Minibinder variants against guanylate kinase

The target is guanylate kinase from the Terrabacteria group.

Target sequence: MAHNGRLTVLTGPSGVGKGTLVKRLLDQHPEIWLSVSATTRQPRAGEEEGVSYFFHPRDTFDALVAAGGLLEWAEFASNCYGTPRDPVEEHLAAGRPVLLEIELEGARQVRTSFPDAFQVFLAPPSFAELERRIRGRGTDTEDAIQRRLARAREELNAQNEFDAVVVNDDLDQALKQLETHMQLQAP

Starting binder sequence: RYIRSFRYHREFEDQAEKFVAAGNLKEALDYLEEEYRIAKDQDDSSLARAMFKDARDDFKEEYQ

A model of the two together, with the target as the first chain:
């Protein structure tokens, strides 16, 4: 009998290349279920229940919070967002690897709500390299750059809270390390 | 209502509110557009990008 899948949490600072890494990972490993968030936001045109989001009225969302039905959640700009426990556990029980791509504060909540999750921090090779990536072509305002750098420093200072750190210097090497931590077979 | 928001997410909302309080609605919209564009350019998570997009879109509906 196949064992349960592993829940993997992936966190990393803005500019580290997390989205590109995740896109490559999902393309190579279609068995991975990328977690679908719950939200109190109204659906927009083209969005589908259970695919884009799980859409809930606010009082339903609040009841999930109170009942421990969310692994993590946050409020942002008058809408709530969170990770529903039940779909995650269902996919894991079916033997699927589950990927949860969330921010630092969400990862901290998951340490309590799902302590068996394997938490990976995606780090740049150095802060200087991350700064270079965040500055990019130099078209962003200095205030915007500094906000992103301050947040990145805070997140990097928290990387010791994670089960593993993967340095994203070479994308192929970072992908291989993440595959190992997620217990995936090489394609 | 912001009790679980990221710290820099709170600072983002506070800055936009300062522009609105000063009557600088174009500057508020320009700021929200910039933050959404940066979230896309920095390869932030799809959820983070959606949250910034929602904030910008809500502002447009309220003040346009």
């Amino acid at each position: 009998m196949a064992h349960n899948g592993r829940l993997t949490v992936l966190t990393g600072p803005s500019g580290v290349g997390k989205g590109t890494l995740v896109k490559r990972l999902l393309d190579q490993h279609p068995e991975i279920w990328l977690s679908v968030s719950a939200t109190t936001r109204q659906p927009r045109a083209g969005e589908e229940e259970g695919v884009s989001y799980f859409f809930h009225p606010r009082d339903t969302f609040d009841a999930l919070v109170a009942a421990g039905g969310l692994l993590e959640w946050a409020e942002f700009a008058s809408n709530c967002y969170g990770t529903p426990r039940d779909p995650v556990e269902e996919h894991l029980a079916a033997g699927r690897p589950v990927l949860l791509e969330i921010e630092l504060e969400g990862a901290r909540q998951v340490r309590t709500s799902f302590p068996d999750a394997f938490q990976v921090f995606l780090a740049p090779p150095s802060f200087a390299e991350l700064e270079r990536r965040i500055r990019g072509r130099g078209t962003d305002t200095e205030d915007a750059i500094q906000r992103r750098l301050a947040r990145a420093r805070e997140e990097l200072n928290a990387q010791n809270e994670f089960d593993a750190v993967v340095v994203n210097d070479d994308l192929d090497q970072a992908l291989k390390q993440l595959e190992t931590h997620m217990q995936l077979q090489a394609p | 209502r912001y009790i679980r928001s990221f710290r820099y997410h709170r600072e983002f909302e506070d800055q936009a509110e300062k522009f609105v309080a000063a009557g600088n609605l174009k500057e508020a919209l320009d700021y929200l557009e910039e933050e959404y564009r940066i979230a896309k350019d920095q390869d932030d998570s799809s959820l983070a990008r959606a949250m910034f997009k929602d904030a910008r879109d809500d502002f447009k509906e309220e003040y346009q």

All complexes here are computer models, and every binding outcome is predicted from them rather than measured.

Variant 1. The starting binder receives Glu34Tyr, Ser45Glu and Leu47Ile. Glu34 hydrogen-bonds to target Thr141, while Ser45 and Leu47 rest against target Glu101 and Tyr81, respectively. The variant is inferior by the score, and the starting design stays. The model cannot place this binder reliably, so no new contacts can be read and no single mutation blamed.

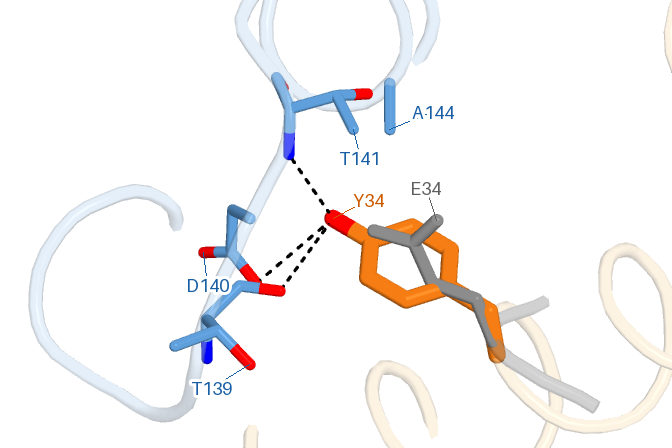
Glu34Tyr near target Asp140, Thr141 and Ala144, with the old side chain gray, the new one orange and target residues blue. Here and below, any dashes link polar atoms that lie close in one sampled model; the text follows the consensus of the predictions, so the two can differ.

Variant 2. The starting binder receives Ile38Leu, Gln42Leu and Asp58Glu. Ile38 lies against target Asp140 and Arg148, Gln42 hydrogen-bonds to the target backbone at Gly15 and Ile134, and Asp58 only grazes the target. The modelled interface improves, and all three mutations carry forward. Leu38 adds contact with target Ala144, and the longer Glu58 reaches target Arg41, Arg44 and Asn79. These gains may outweigh the hydrogen bonds lost at position 42.

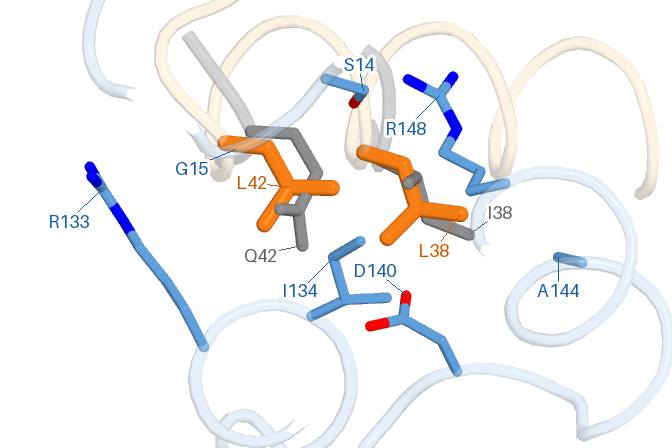
Gln42Leu and Ile38Leu near target Gly15, Ile134, Asp140, Ala144 and Arg148.

Variant 3. The mutations are Phe6Ser, Ala50Lys and Glu62Lys. Phe6 rests on target Glu105, Ala50 brushes target Tyr53, and Glu62 has no lasting partner. Superior by the score, this becomes the best design so far. Ser6 still meets Glu105, Lys50 lies along Tyr53 and hydrogen-bonds to the backbone of target Ser52, and Lys62 remains free. Binder Arg4 and Tyr8 also gain contacts, so the benefit may be partly indirect.

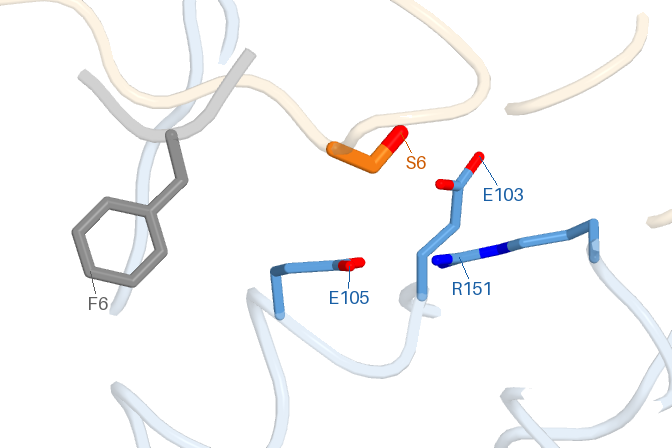
Phe6Ser near target Glu103, Glu105 and Arg151, with the old binder laid onto the new pose.

Variant 4. Tyr31Phe accompanies Leu42Gln. Tyr31 leans on target Arg147, and Leu42 on target Gly15 and Ile134. The modelled interface improves, and both mutations are kept. Phe31 holds the same contact without a hydroxyl. Gln42 recovers its two hydrogen bonds to the target backbone and adds one to target Arg148. A polar amide probably suits this site better than leucine, although the two mutations are not separated.

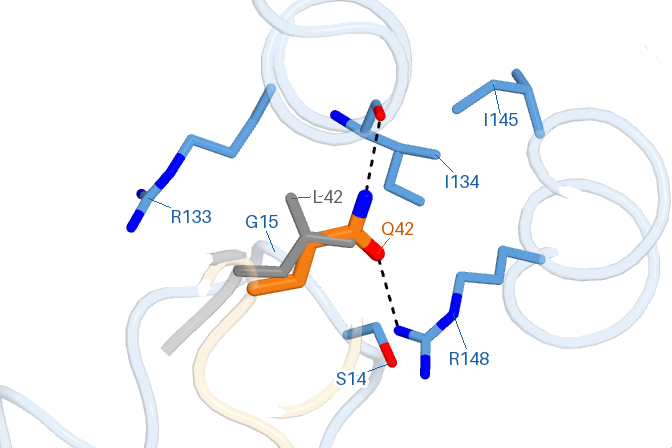
Leu42Gln near target Ser14, Gly15, Ile134 and Arg148.

Variant 5. Ile3Asn and Arg4Pro alter the binder's N-terminal loop, where Ile3 touches target Trp73 and Arg4 now barely meets target Ala74. By the score the variant is superior, and both mutations join the best design so far. Asn3 hydrogen-bonds to the backbone of target Glu75, and Pro4 nestles against target Trp73, Ala74 and Gln109. Proline may stiffen the loop while asparagine fastens it to the target strand.

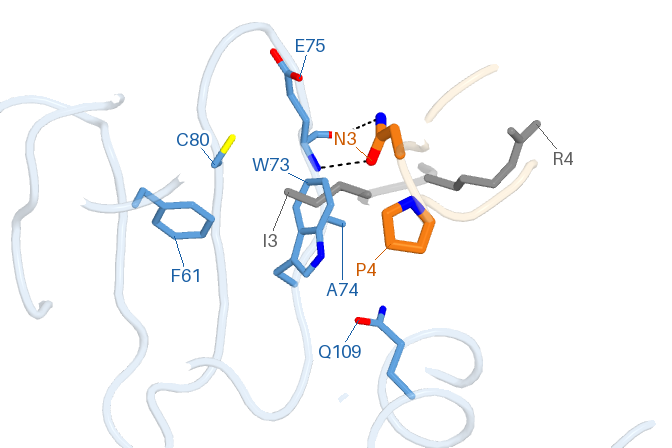
Arg4Pro and Ile3Asn near target Trp73, Ala74, Glu75 and Gln109.

Variant 6. Tyr8Phe is paired with Phe52Leu. Tyr8, in the first helix, lies against target Arg147, Arg148 and Arg151 and hydrogen-bonds to Arg148. Phe52, in the third helix, touches target Phe76. The modelled interface deteriorates, and neither mutation is kept. Phe8 retains the packing without the hydrogen bond, and Leu52 still reaches Phe76. Losing the aromatic ring at position 52 is a plausible cost, though the pair cannot establish it.

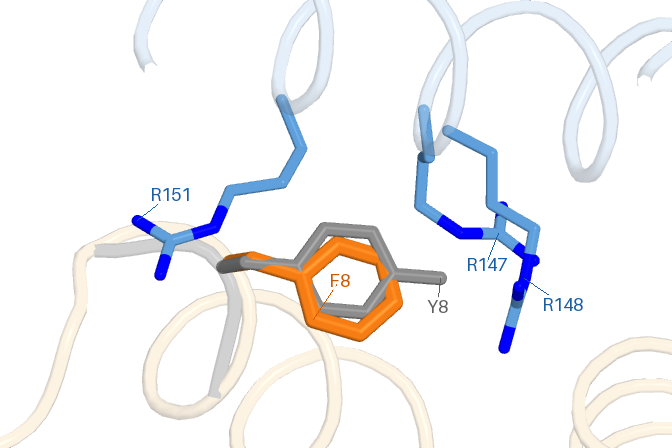
Tyr8Phe beside target Arg147, Arg148 and Arg151.

Variant 7. The mutations are Gln15Lys and Phe31Val. Gln15 has no stable target contact, while Phe31 rests on target Arg147. The result is inferior by the score and is discarded. Lys15 forms a salt bridge with target Asp143 but brings positive charge close to Arg147, and Val31 loses hold of the target. Charge repulsion, lost packing or both may be responsible.

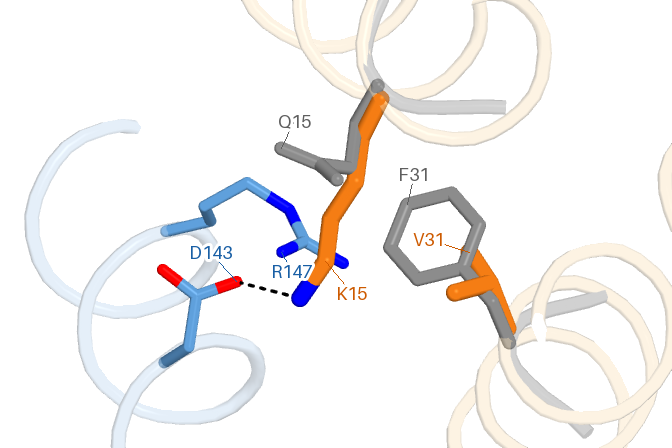
Gln15Lys and Phe31Val near target Asp143 and Arg147.

Variant 8. Glu34Asp and Glu35Asp shorten two acids in the second helix. Glu34 hydrogen-bonds to both the side chain and backbone of target Thr141, and Glu35 forms salt bridges with target Arg147 and Arg148. The modelled interface deteriorates sharply, so both glutamates stay. Asp34 makes no lasting contact, and Asp35 keeps only the Arg147 bridge, plus a backbone hydrogen bond to Arg148. Contacts at binder Asn3 and Pro4 also slip. Since charge is unchanged, reach probably matters here.

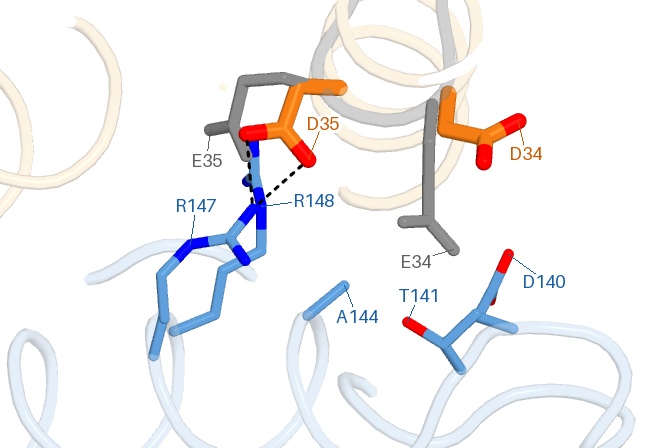
Glu34Asp and Glu35Asp near target Thr141, Ala144, Arg147 and Arg148.

Variant 9. Tyr2Pro and Ala48Thr replace residues that skim target Trp73 and Glu103, respectively. The score is essentially unchanged, and the mutations are not adopted. Pro2 remains marginal, while Thr48 gains a hydrogen bond to Glu103. That bond may do little more than replace bonds to water.

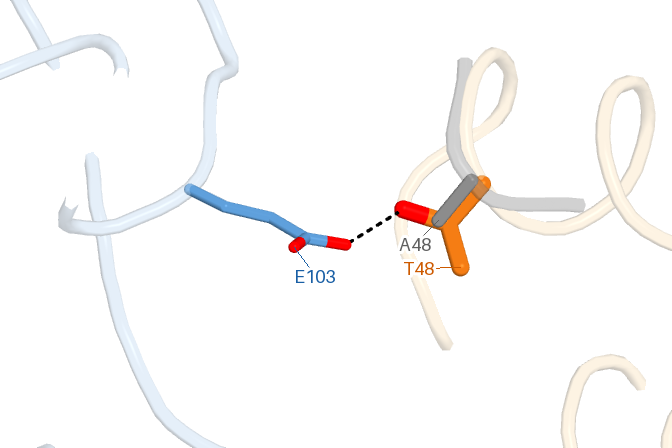
Ala48Thr beside target Glu103.

Variant 10. Glu34Leu comes with Ala48Leu. Glu34 bonds to target Thr141 and sits near the like charge of target Asp140, while Ala48 hardly reaches target Glu103. This variant is far inferior by the score and is dropped. Both leucines make only glancing contact, and binder Phe31 and Leu38 lose packing on target Arg147 and Asp140. As in variant 8, losing the Thr141 hydrogen bonds is a likely cause, though Leu48 may contribute.

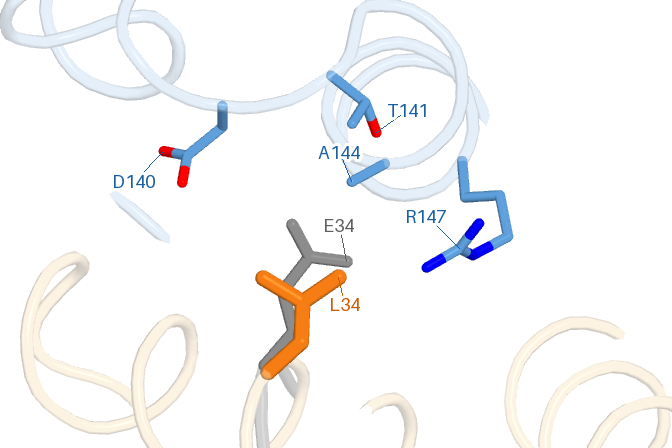
Glu34Leu near target Asp140, Thr141, Ala144 and Arg147.

Variant 11. The mutations are Arg7Leu and Asp54Val. Arg7 brushes target Glu105, while Asp54 forms a salt bridge with target Arg41 and hydrogen bonds with target Tyr53 and Tyr81. The modelled interface deteriorates severely, and both are rejected. No dependable binding arrangement emerges. Valine cannot supply any of aspartate's polar bonds, which makes position 54 the likelier cause.

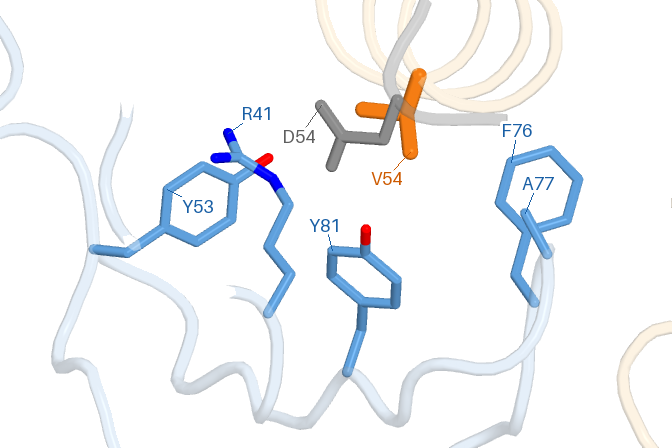
Asp54Val near target Arg41, Tyr53 and Tyr81.

Variant 12. Gln42Leu, Ser45Ala and Phe52Leu are combined. Gln42 hydrogen-bonds to target Gly15, Ile134 and Arg148, Ser45 touches target Glu101, and Phe52 touches target Phe76. By the score the variant is inferior, leaving the best design so far in place. Ala45 and Leu52 keep their partners, but Leu42 retains only the backbone hydrogen bond to Gly15. This fits the preference for glutamine suggested by variant 4, although Phe52Leu also appears in the inferior variant 6.

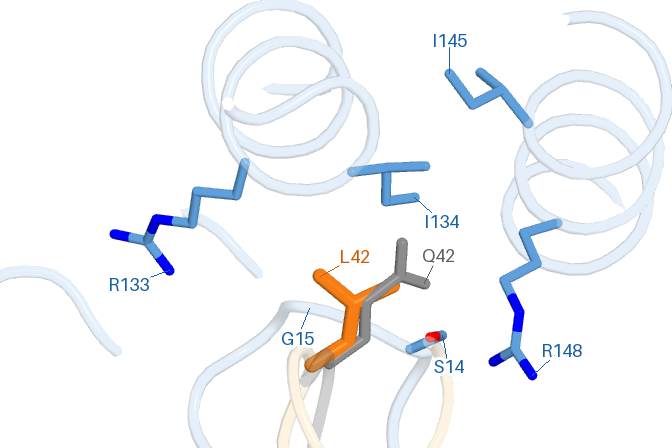
Gln42Leu near target Ser14, Gly15, Ile134 and Arg148.

Variant 13. The mutations are Glu35Gln, Leu47Glu and Met51Leu. Glu35 pairs with target Arg147 and Arg148, Leu47 lies on target Tyr81, and Met51 spans target Phe76 and Tyr81. A large deterioration of the modelled interface follows, and none is retained. Gln35 loses both salt bridges, Glu47 trades Tyr81 for a hydrogen bond to target Ser37, and Leu51 still meets both rings. Removing a useful charge and putting another beside an aromatic patch may both hurt.

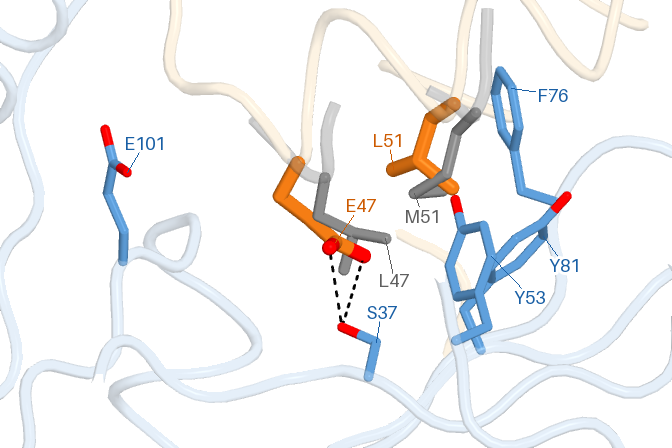
Leu47Glu and Met51Leu near target Ser37, Phe76 and Tyr81.

Variant 14. His9Leu is combined with Ser45Pro. His9 rests on target Phe76, and Ser45, in the loop before the third helix, on target Glu101. The variant is inferior by the score and is set aside. Both contacts persist and Pro45 adds target Lys18, but binder Asp43 loses its hydrogen bond to target Thr20. Proline may distort this loop, though Leu9 could share the blame.

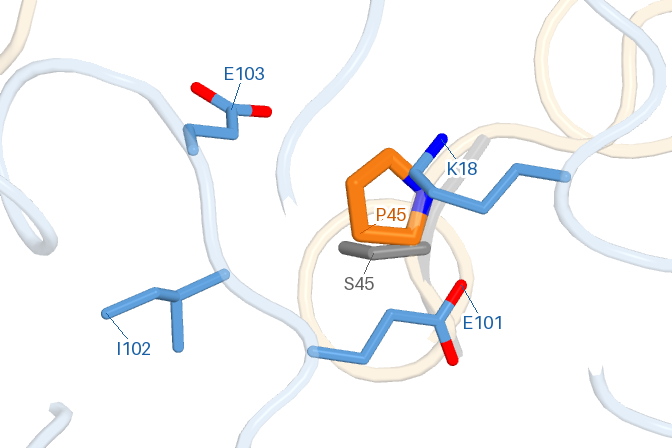
Ser45Pro near target Lys18, Glu101 and Glu103.

Variant 15. The mutations are Tyr8Phe, Asp14Lys and Ser46Arg. Tyr8 lies among target Arg147, Arg148 and Arg151, Asp14 has no regular partner, and Ser46 grazes target Glu101. The modelled interface holds about level, and the best design so far stands. Phe8 again loses only the Arg148 hydrogen bond, Lys14 stays free, and Arg46 reaches target Leu34. Unless the other mutations compensate, the hydroxyl is dispensable, which points toward Phe52Leu as the problem in variant 6.

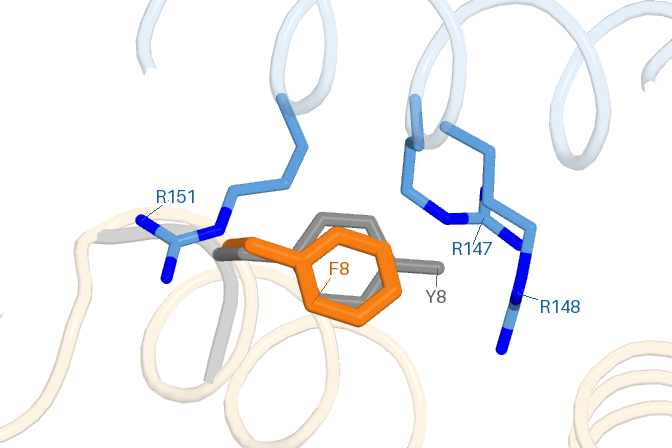
Tyr8Phe with target Arg147, Arg148 and Arg151.

Variant 16. Glu13Phe, Ala39Ser and Phe52Leu come together. Glu13 and Phe52 both touch target Phe76, Glu13 also hydrogen-bonds to the backbone of target Ala77, and Ala39 skims target Arg148. The variant proves far inferior by the score and is not kept. Phe13 rests on Ala77 without the hydrogen bond, Ser39 stays marginal, and neither Phe13 nor Leu52 packs against Phe76. Binder Asn3 also loses target Glu75, suggesting that this whole side loosens.

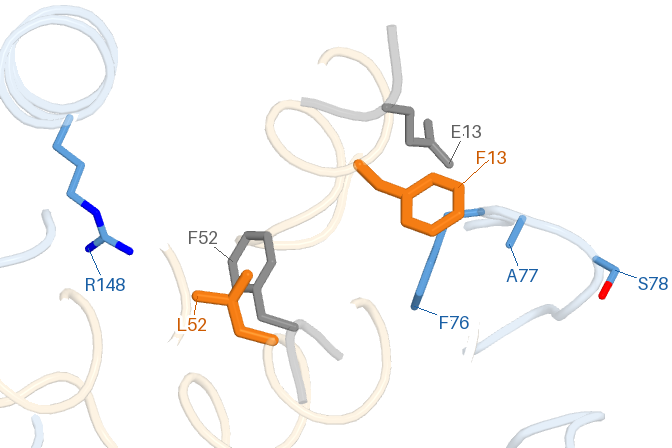
Glu13Phe and Phe52Leu near target Phe76, Ala77 and Arg148.

The best design overall is variant 5, which is far superior to the start by the score and has a confidently predicted interface. It carries Ile3Asn, Arg4Pro, Phe6Ser, Tyr31Phe, Ile38Leu, Ala50Lys, Asp58Glu and Glu62Lys, with position 42 back at glutamine.

Final binder sequence: RYNPSSRYHREFEDQAEKFVAAGNLKEALDFLEEEYRLAKDQDDSSLARKMFKDARDEFKEKYQ

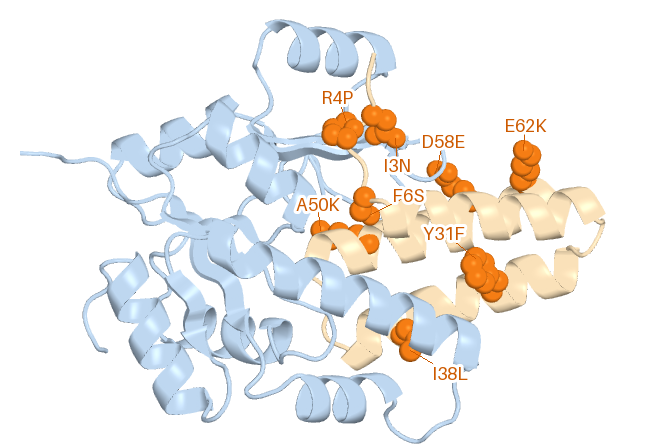
The final complex, with the target pale blue, the binder pale orange and side chains that differ from the start as orange spheres.

Every variant changes several residues, so preferences at single positions are inferences. Around target Thr141, Arg147 and Arg148, the predictions favor full-length glutamates at binder positions 34 and 35, aromatic rings at 8 and 31, and leucine at 38. Beside the target loop from Ser14 to Thr20, they favor polar binder residues: Gln42, then Asp43, Asp44 and Ser45.

Against target Phe76 and Tyr81, the favored designs keep binder His9, Phe12, Leu47, Met51 and Phe52 for packing, bordered by hydrogen bonds from Glu13 and Lys50. Binder Asp54 supplies an acid for target Arg41, Tyr53 and Tyr81, and Glu58 reaches target Asn79. Binder Asn3 and Pro4 suit the target strand from Trp73 to Glu75.

The predictions argue against shortening or neutralizing the glutamates at binder positions 34 and 35, putting hydrophobic side chains at 13, 34 or 54, shrinking the rings at 31 and 52, or placing an acid at 47 or proline at 45. Extra contacts at the edge bring no expected gain in binding by themselves, and the favored designs add theirs while keeping the central polar bonds and aromatic packing.